# Designing a nanobody against a Peptostreptococcus phage protein

The target was a phage protein from Peptostreptococcus, or possibly one domain of it.

Target sequence: MAKKNVEKKENEAVQERVEELYDKQDFIDNAKELGYERYIVVGALFDCDKDRLSKKELDNLVNKFLRK

Starting nanobody, numbered sequentially along the chain: QVQLVESGGGSVQAGGSLRLSCAASGNTESLYAMGWFRQGPGKEREGVASILTINGRAYYTDSVKGRFTISQDNAKNTIYLQMNSLKPEDTAMYFCAGAGPDFGGFFEPSEYEYWGRGTQVTVSS

In silico complex, binder last:
Amino acid sequence: MAKKNVEKKENEAVQERVEELYDKQDFIDNAKELGYERYIVVGALFDCDKDRLSKKELDNLVNKFLRK
Amino acid sequence: QVQLVESGGGSVQAGGSLRLSCAASGNTESLYAMGWFRQGPGKEREGVASILTINGRAYYTDSVKGRFTISQDNAKNTIYLQMNSLKPEDTAMYFCAGAGPDFGGFFEPSEYEYWGRGTQVTVSS
């Protein structure tokens, strides 16, 4: 079960890519703790069809929202 | 404080058009979102359309998509609602609302801080 440091990092990266999912409202309620103004999170998530998403997905949507 | 004043309401036949206006005055730099809500007879107040003042992006409830257009004139701190293809079920008192940066939803009345007195829209068949 133990793997080399490189193989261990790859396995951990694969496991981390199955990221925790959060409701849209969780992101809105915790926007400032994530470093965003609340209205930005609300705007970024409005057109998202998913009810749950990862933090990485949120960050991507916020970046797209801010670029227009 | 912010004052919101609606205008442009009236009576039209089904299929007709109206254009509502909402002029904001006072500390308008505090407004990050503005929108239109409506309340029909015996119904709860519901969202219609909202706009983010920072980038002008518009958001619509499903019931009005394709028929209504919200827009903004930053030079006058005014938003508009162009209402086309009106139906009897669009009959309501229409309210302008404004919110600061902490609002949590485009169509939740409790998230909006400032409100106008409303303008009546009546659509007859």
């Amino acid at each position: 079960m133990a793997k080399k440091n490189v193989e261990k990092k790859e396995n951990e990266a694969v496991q981390e890519r199955v990221e925790e999912l959060y409701d849209k409202q969780d992101f809105i309620d915790n926007a400032k703790e994530l470093g965003y103004e609340r209205y930005i999170v609300v705007g970024a998530l409005f057109d998202c069809d998913k009810d749950r998403l990862s933090k990485k997905e949120l960050d991507n949507l916020v970046n797209k929202f801010l670029r227009k | 404080q912010v004052q919101l004043v609606e205008s442009g309401g009236g009576s039209v036949q089904a299929g007709g058009s109206l254009r509502l206006s909402c002029a904001a005055s006072g500390n308008t730099e505090s407004l990050y979102a503005m929108g239109w809500f409506r309340q029909g007879p015996g119904k709860e107040r519901e969202g219609v359309a909202s706009i983010l003042t920072i980038n002008g992006r518009a958001y619509y409830t499903d019931s009005v998509k394709g028929r209504f257009t919200i827009s903004q004139d930053n030079a006058k701190n005014t938003i508009y609602l162009q209402m086309n293809s009106l139906k009897p079920e669009d009959t309501a008192m229409y309210f302008c609302a404004g919110a600061g940066p902490d609002f949590g939803g485009f169509f939740e009345p409790s998230e909006y801080e400032y409100w106008g007195r409303g303008t009546q829209v009546t659509v007859s068949s």

All structures and binding outcomes described here were computed, and none was measured by experiment.

## CDR1 and CDR3

For the mutant combining Y32I in CDR1 with F103Y in CDR3, binding to the target was predicted to deteriorate. In the parent sequence, which at this stage was the starting nanobody, Tyr32 rested against target Tyr39, and Phe103 lay against both Tyr39 and Val42. The mutations removed one aromatic ring from this patch and added a hydroxyl group to the other. The mutant could not be placed reliably on the target, so its contacts were unknown, and it was set aside.

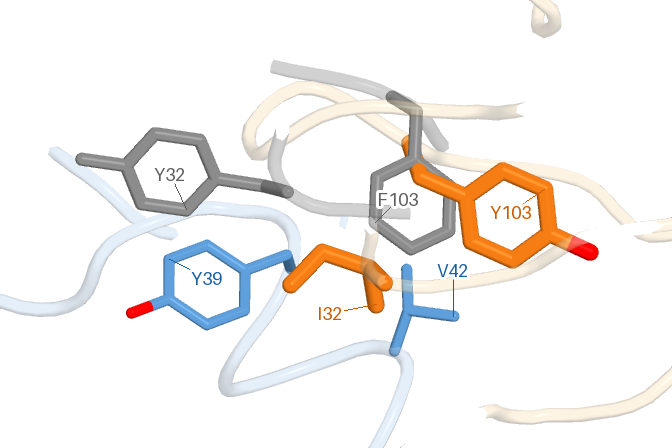
Y32I and F103Y near target Tyr39 and Val42, with old side chains in gray, new ones in orange and target residues in blue. Dashes in these pictures mark polar contacts in a single prediction; the description keeps to bonds found in a majority of the models.

F103Y alone, when compared with the parent sequence, also produced looser predicted binding. Again no dependable model of the complex emerged. Tyrosine differs from phenylalanine only by a hydroxyl, which is costly to bury without a hydrogen-bonding partner, so the result suggested that the surface of target Tyr39 and Val42 preferred a nonpolar neighbor. It also left open whether Y32I had done any harm in the double mutant.

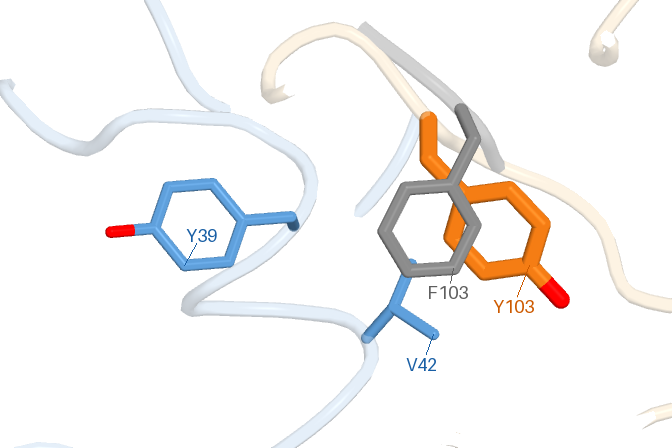
F103Y beside target Tyr39 and Val42.

In the F106L mutant, the binder's modelled hold on the target was about the same. Phe106, in CDR3, covered target Val42, Gly43 and Phe46, a hydrophobic stretch of helix where glycine leaves room for a bulky partner. Leucine is smaller but still nonpolar and might have served similarly, although its position on the target was too uncertain to confirm this. With no clear gain, Phe106 stayed.

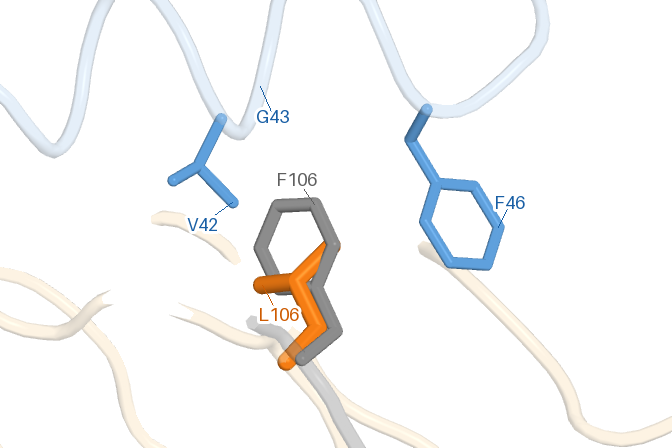
F106L with target Val42, Gly43 and Phe46.

For the D102Y mutant, predicted binding declined. The binder's Asp102, also in CDR3, formed a salt bridge with target Lys32 and a hydrogen bond involving the backbone with target Arg38, although it sat close to the like charge of target Glu37. Tyrosine would have relieved that repulsion, but at the price of the salt bridge and with much added bulk. The cost apparently outweighed the relief, though no trustworthy structure was available to show it, and aspartate was retained.

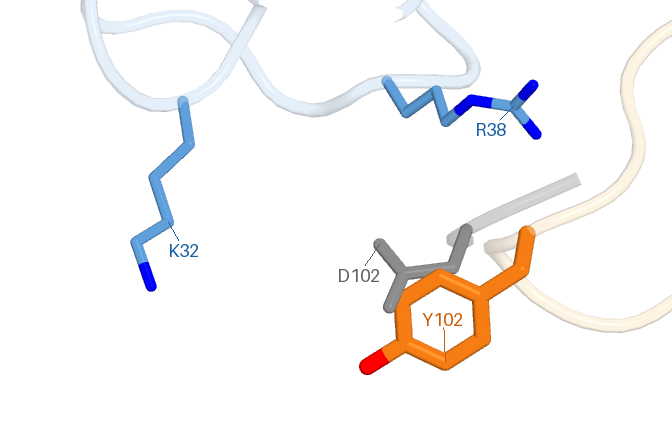
D102Y near target Lys32 and Arg38.

P101Y together with G104S, both in CDR3, produced looser computed binding than the parent sequence. Pro101 leaned on target Tyr39, and the two residues were joined by a hydrogen bond between their backbones. Gly104 only grazed target Ile28, Arg38 and Val42. Proline restricts a backbone, whereas glycine permits turns that other residues disfavor, so either mutation could have reshaped the loop. The mutant gave no reliable binding geometry, and neither mutation was kept.

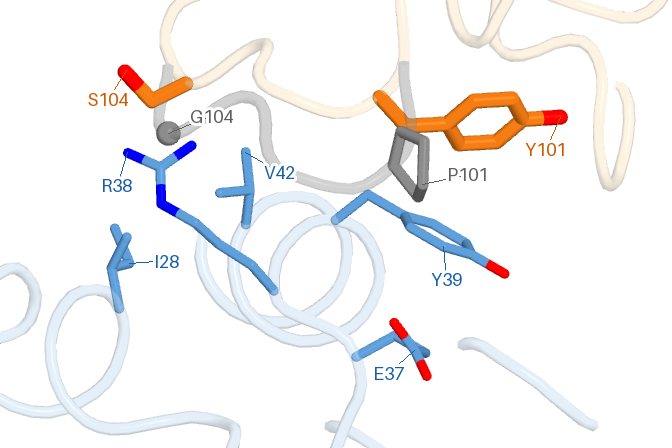
P101Y and G104S among target Ile28, Glu37, Arg38, Tyr39 and Val42.

In the P101W mutant, the predicted hold on the target was weaker. Its contacts could not be established, but this time the loss belonged to position 101 alone. Tryptophan offers far more packing surface than proline, yet that brought no benefit. A reasonable inference was that the small, rigid proline held the loop where its backbone could pair with that of target Tyr39.

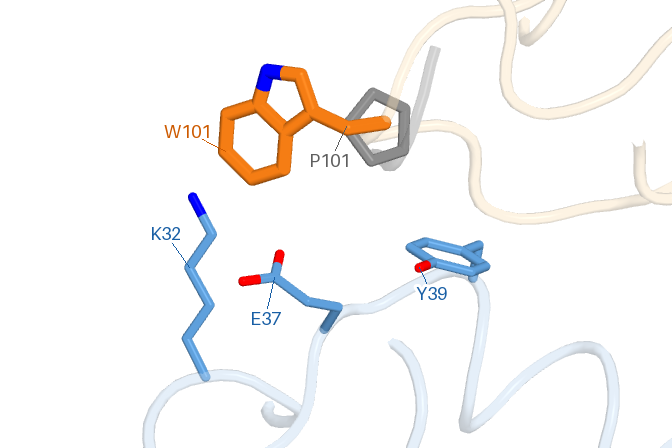
P101W near target Lys32, Glu37 and Tyr39.

For the mutant carrying P101Q and F103Y, binding was expected to worsen. Both positions faced target Tyr39 in the parent sequence, and both became more polar, while glutamine also removed proline's restraint on the loop. No convincing complex was obtained. Because F103Y had been unfavorable by itself, the result said little about glutamine, and the starting nanobody remained the parent sequence.

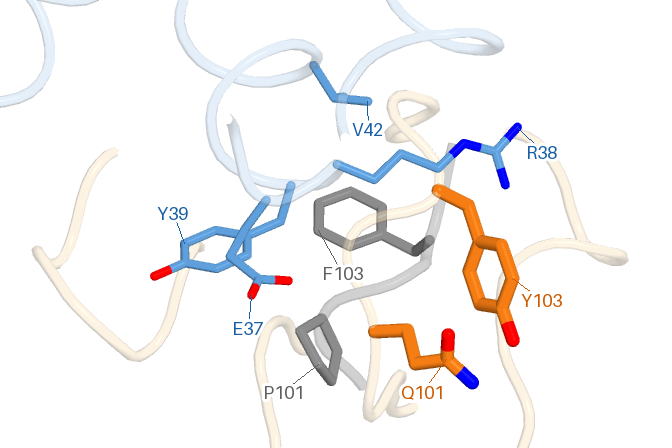
P101Q and F103Y, superimposed on the parent sequence's pose, with target Glu37, Arg38, Tyr39 and Val42.

## Around CDR2 position 57

R57N in CDR2 with F106W in CDR3, when compared with the parent sequence, gave looser predicted binding. The binder's Arg57 formed a salt bridge with target Asp47 and lay along target Phe65, and the short, neutral asparagine could not have kept that ion pair. Tryptophan, meanwhile, may have been too large for the place Phe106 occupied over target Val42, Gly43 and Phe46. With the mutant's placement unresolved, the two effects could not be separated, and both mutations were dropped.

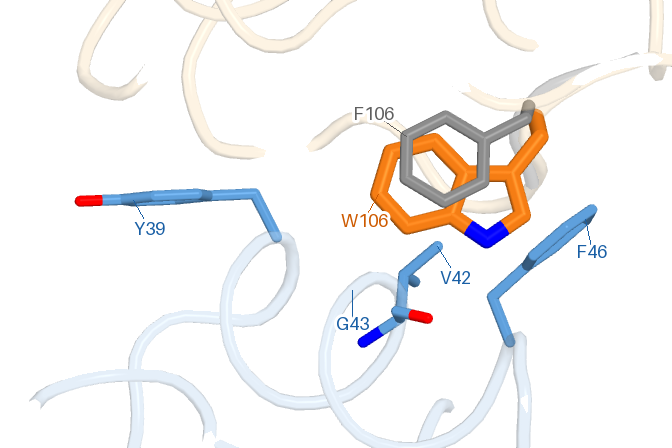
F106W, superimposed on the parent sequence's pose, with target Tyr39, Val42, Gly43 and Phe46.

In the mutant pairing Y32K with R57S, the binder's predicted hold was much stronger. The binder's new Lys32 still lay against target Tyr39, as the long hydrocarbon portion of a lysine can. Ser57 gave up the salt bridge with target Asp47 and merely brushed Phe65 and Lys68.

The new contacts appeared elsewhere in CDR2. Asn55 settled against target Phe65 and hydrogen-bonded to its backbone, while Tyr59 gained a hydrogen bond to the backbone of target Gly43. Binder Ile54 lost contact with target Tyr39, and binder Asp102 was no longer close to target Glu37. Removing the long arginine may have let CDR2 seat more snugly, but neither mutation was tested alone, so the credit belonged to the pair. This mutant became the parent sequence.

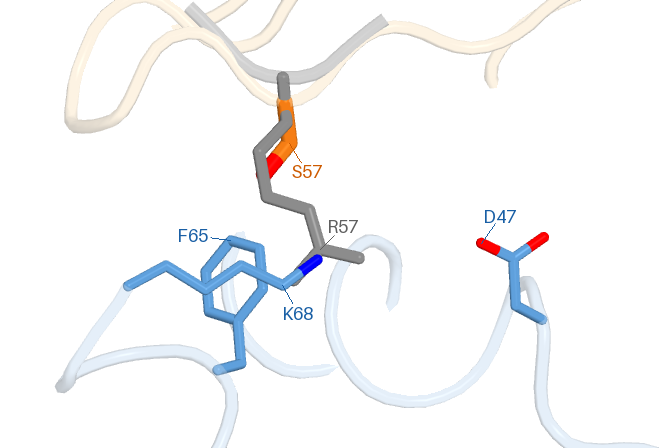
R57S with target Asp47, Phe65 and Lys68.

For the S57Q mutant, computed binding deteriorated sharply. Where serine had made only glancing contact, glutamine pressed against target Phe65 and hydrogen-bonded to target Lys68, while the binder's Asn55 lost its own contact with Lys68. These changes did not readily explain so large a decline, although the longer side chain may have competed with Asn55 for space. Extra contacts at one position were evidently no guarantee of a better interface, and Ser57 was kept.

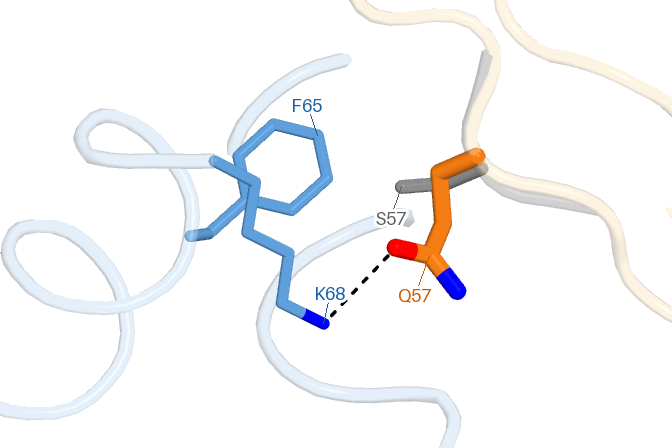
S57Q beside target Phe65 and Lys68.

## The CDR2 and CDR3 surfaces

N55V combined with D102H produced far looser predicted binding than the parent sequence. Asn55 had been nestled against target Phe65 and Lys68, and valine has no side-chain group able to hydrogen-bond to the Phe65 backbone. In CDR3, histidine removed the negative charge that paired with target Lys32. Polar contacts in both loops were thus put at risk, but the complex could not be modelled with confidence and neither mutation could be singled out. Both were discarded.

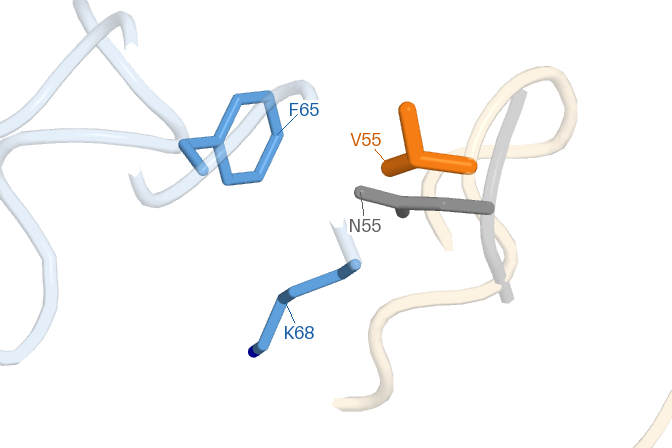
N55V near target Phe65 and Lys68.

In the F103I mutant, the modelled hold on the target was stronger. Isoleucine kept the contact with target Tyr39 but lost the one that phenylalanine had made with Val42. In CDR2, Leu52 gained a contact with target Tyr39, and Tyr59 came to rest on target Gly43. A smaller, fully nonpolar side chain may have allowed the surrounding loops to close in, a reading consistent with the poor showing of the larger, more polar tyrosine. Ile103 was carried forward.

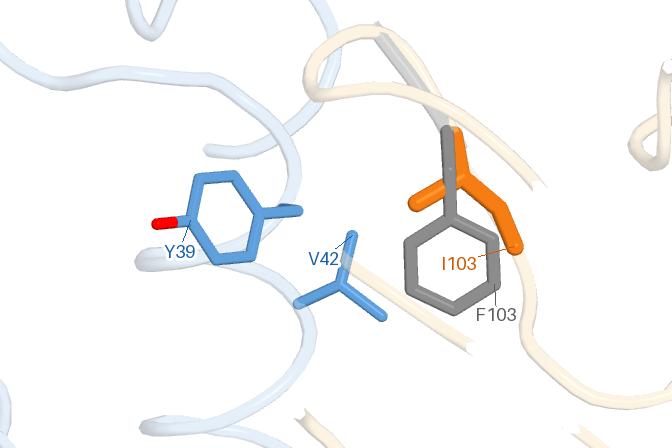
F103I with target Tyr39 and Val42.

For the Y59D and D102G double mutant, binding was predicted to fall off steeply. Tyr59 suited its site in both of the ways a tyrosine can, by lying against target Gly43 and Phe46 and by hydrogen-bonding to the Gly43 backbone. Aspartate offered a short, charged side chain to that largely nonpolar surface. Glycine at binder position 102 removed the partner of target Lys32 and probably made CDR3 more flexible. Either could have accounted for the loss, and no credible complex was found to decide between them. The parent sequence was unchanged.

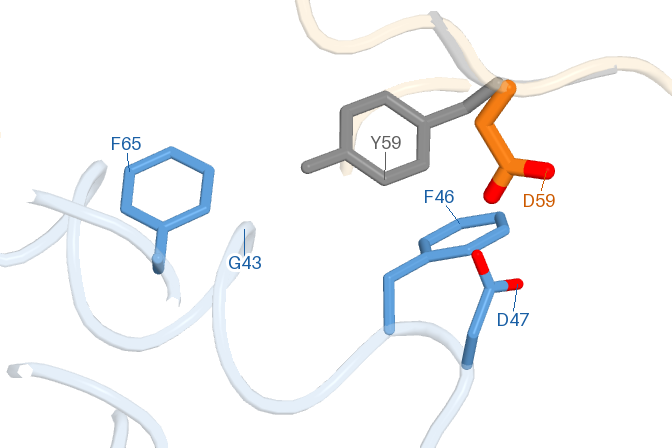
Y59D, superimposed on the parent sequence's pose, with target Gly43, Phe46, Asp47 and Phe65.

L52T in CDR2 with G105S in CDR3, when compared with the parent sequence, produced tighter computed binding. Leu52 had touched target Tyr39 and Phe65. The shorter threonine kept only Phe65, while nearby Ile54 regained its contact with Tyr39. Ser105, like the glycine before it, only skimmed target Val42. Threonine may have made room for Ile54, or serine may have steadied CDR3, but the contacts did not settle the cause. Both mutations entered the parent sequence.

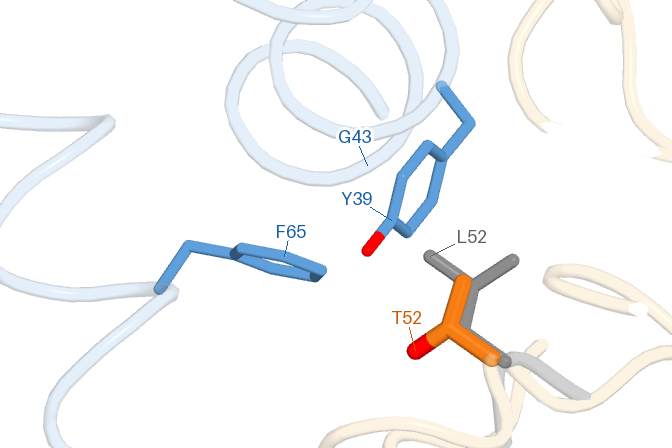
L52T among target Tyr39, Gly43 and Phe65.

In the mutant with S57D and Y59I, both in CDR2, the binder's predicted hold was weaker. Asp57 made fuller contact with target Phe65 and Lys68 than serine had, including a salt bridge with the lysine. Ile59 still reached target Phe46 but lost both the packing and the hydrogen bond at Gly43. Elsewhere, binder Thr52 replaced Ile54 against target Tyr39, and binder Phe106 parted from target Phe46. The new salt bridge apparently did not repay these losses, although the share of each mutation was unknown. Neither was adopted.

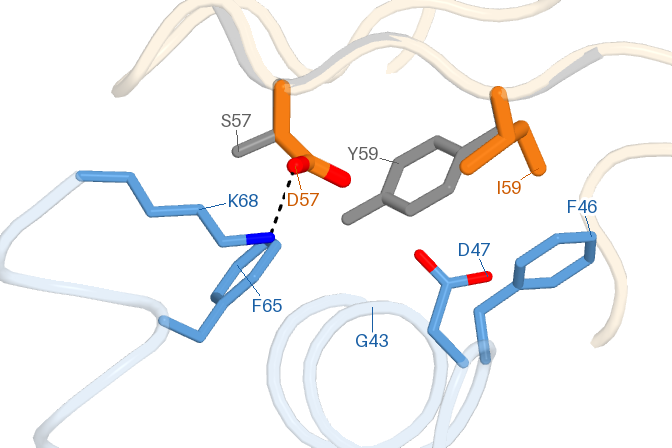
S57D and Y59I with target Gly43, Phe46, Asp47, Phe65 and Lys68.

## Contacts around target Tyr39 and Phe65

For the I103H mutant, modelled binding deteriorated greatly. Ile103 had supplied a hydrocarbon surface to target Tyr39, whereas histidine brought a polar ring, and the mutant had no well-defined place on the target. Of the residues tried here, isoleucine had improved on phenylalanine, while tyrosine and histidine each fell below the residue they replaced. The pattern suggested that being nonpolar mattered more than being aromatic, and isoleucine stayed.

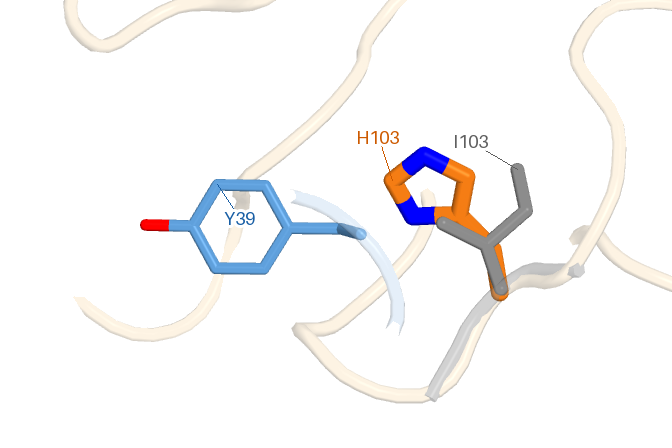
I103H beside target Tyr39.

S57E together with D102W gave much looser predicted binding than the parent sequence. Glutamate put a longer, charged side chain where Ser57 had lightly touched target Phe65 and Lys68. By now the binder's Asp102 no longer showed its salt bridge, but it retained the backbone hydrogen bond with target Arg38, which a bulky tryptophan could have disturbed. The mutant's contacts could not be determined, and it was set aside. Its outcome agreed with the separate declines seen for glutamine at position 57 and tyrosine at position 102.

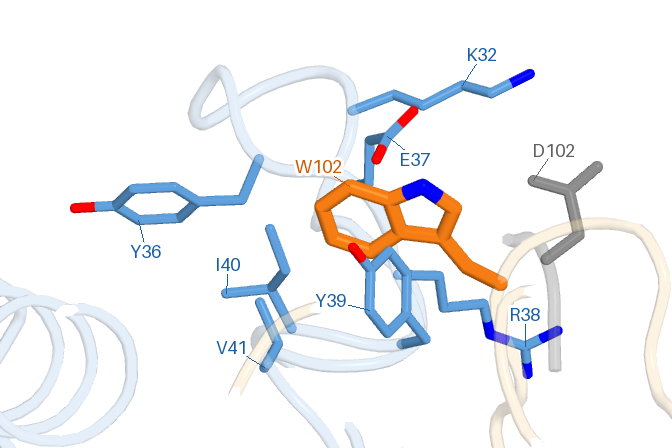
D102W, superimposed on the parent sequence's pose, with target Lys32 and the stretch from Tyr36 to Val41.

In the mutant combining K32I in CDR1 with N55L in CDR2, the computed hold on the target was far weaker. Ile32 lay against target Tyr39 just as lysine had. Leu55 still touched target Phe65, but lost the hydrogen bond to its backbone and the contact with Lys68. Although binder Ser57 moved onto Phe65, Thr52 left it, Ile54 left target Tyr39, and Tyr59 lost its hydrogen bond to target Gly43. Changes across CDR2 hinted that Asn55 had helped position the whole loop, though K32I could also have contributed. Neither mutation was kept.

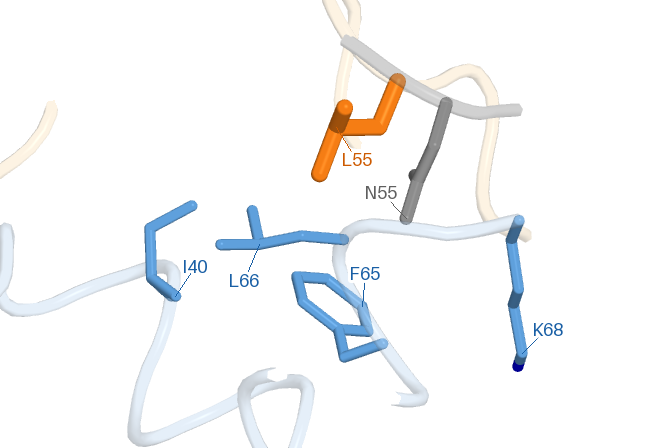
N55L with target Ile40, Phe65, Leu66 and Lys68.

## The interface as a whole

The best design carried Y32K, L52T, R57S, F103I and G105S. It was predicted to bind far better than the starting nanobody, and its interface was modelled with confidence.

Final sequence: QVQLVESGGGSVQAGGSLRLSCAASGNTESLKAMGWFRQGPGKEREGVASITTINGSAYYTDSVKGRFTISQDNAKNTIYLQMNSLKPEDTAMYFCAGAGPDIGSFFEPSEYEYWGRGTQVTVSS

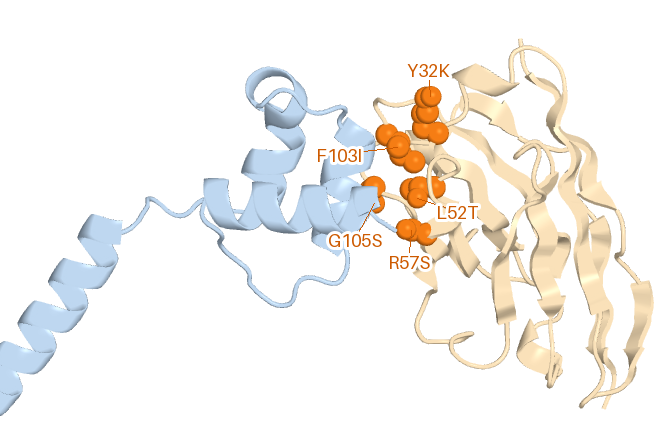
The final complex, with the target in pale blue, the binder in pale orange and the side chains that differ from the start as orange spheres.

The predictions favored a binder that covered the target's hydrophobic helical surfaces with modestly sized side chains and well-placed hydrogen bonds to the backbone. Target Tyr39 was the hub, met by the binder's Lys32, Ile54, Pro101 and Ile103. Position 101 did best as proline and position 103 as a compact, nonpolar residue, while the small Asp102 was preferred beside target Arg38. Target Val42, Gly43 and Phe46 were covered by binder Phe106, for which leucine was a possible but uncertain substitute, with Phe107 also resting on Phe46. Binder Tyr59 supplied both packing and a hydrogen bond at target Gly43. At target Phe65, the favored arrangement was the binder's small Thr52 and Ser57 alongside a hydrogen-bonding Asn55.

The predictions disfavored polar rings at binder position 103, large aromatic residues at 101 or 102, and glutamine in place of Ser57. Mutants that replaced Asn55 or Tyr59 also fared poorly, though always with a second mutation present. Salt bridges to target Asp47 or Lys68 were not worth pursuing at the expense of the surrounding fit, since the best design had neither.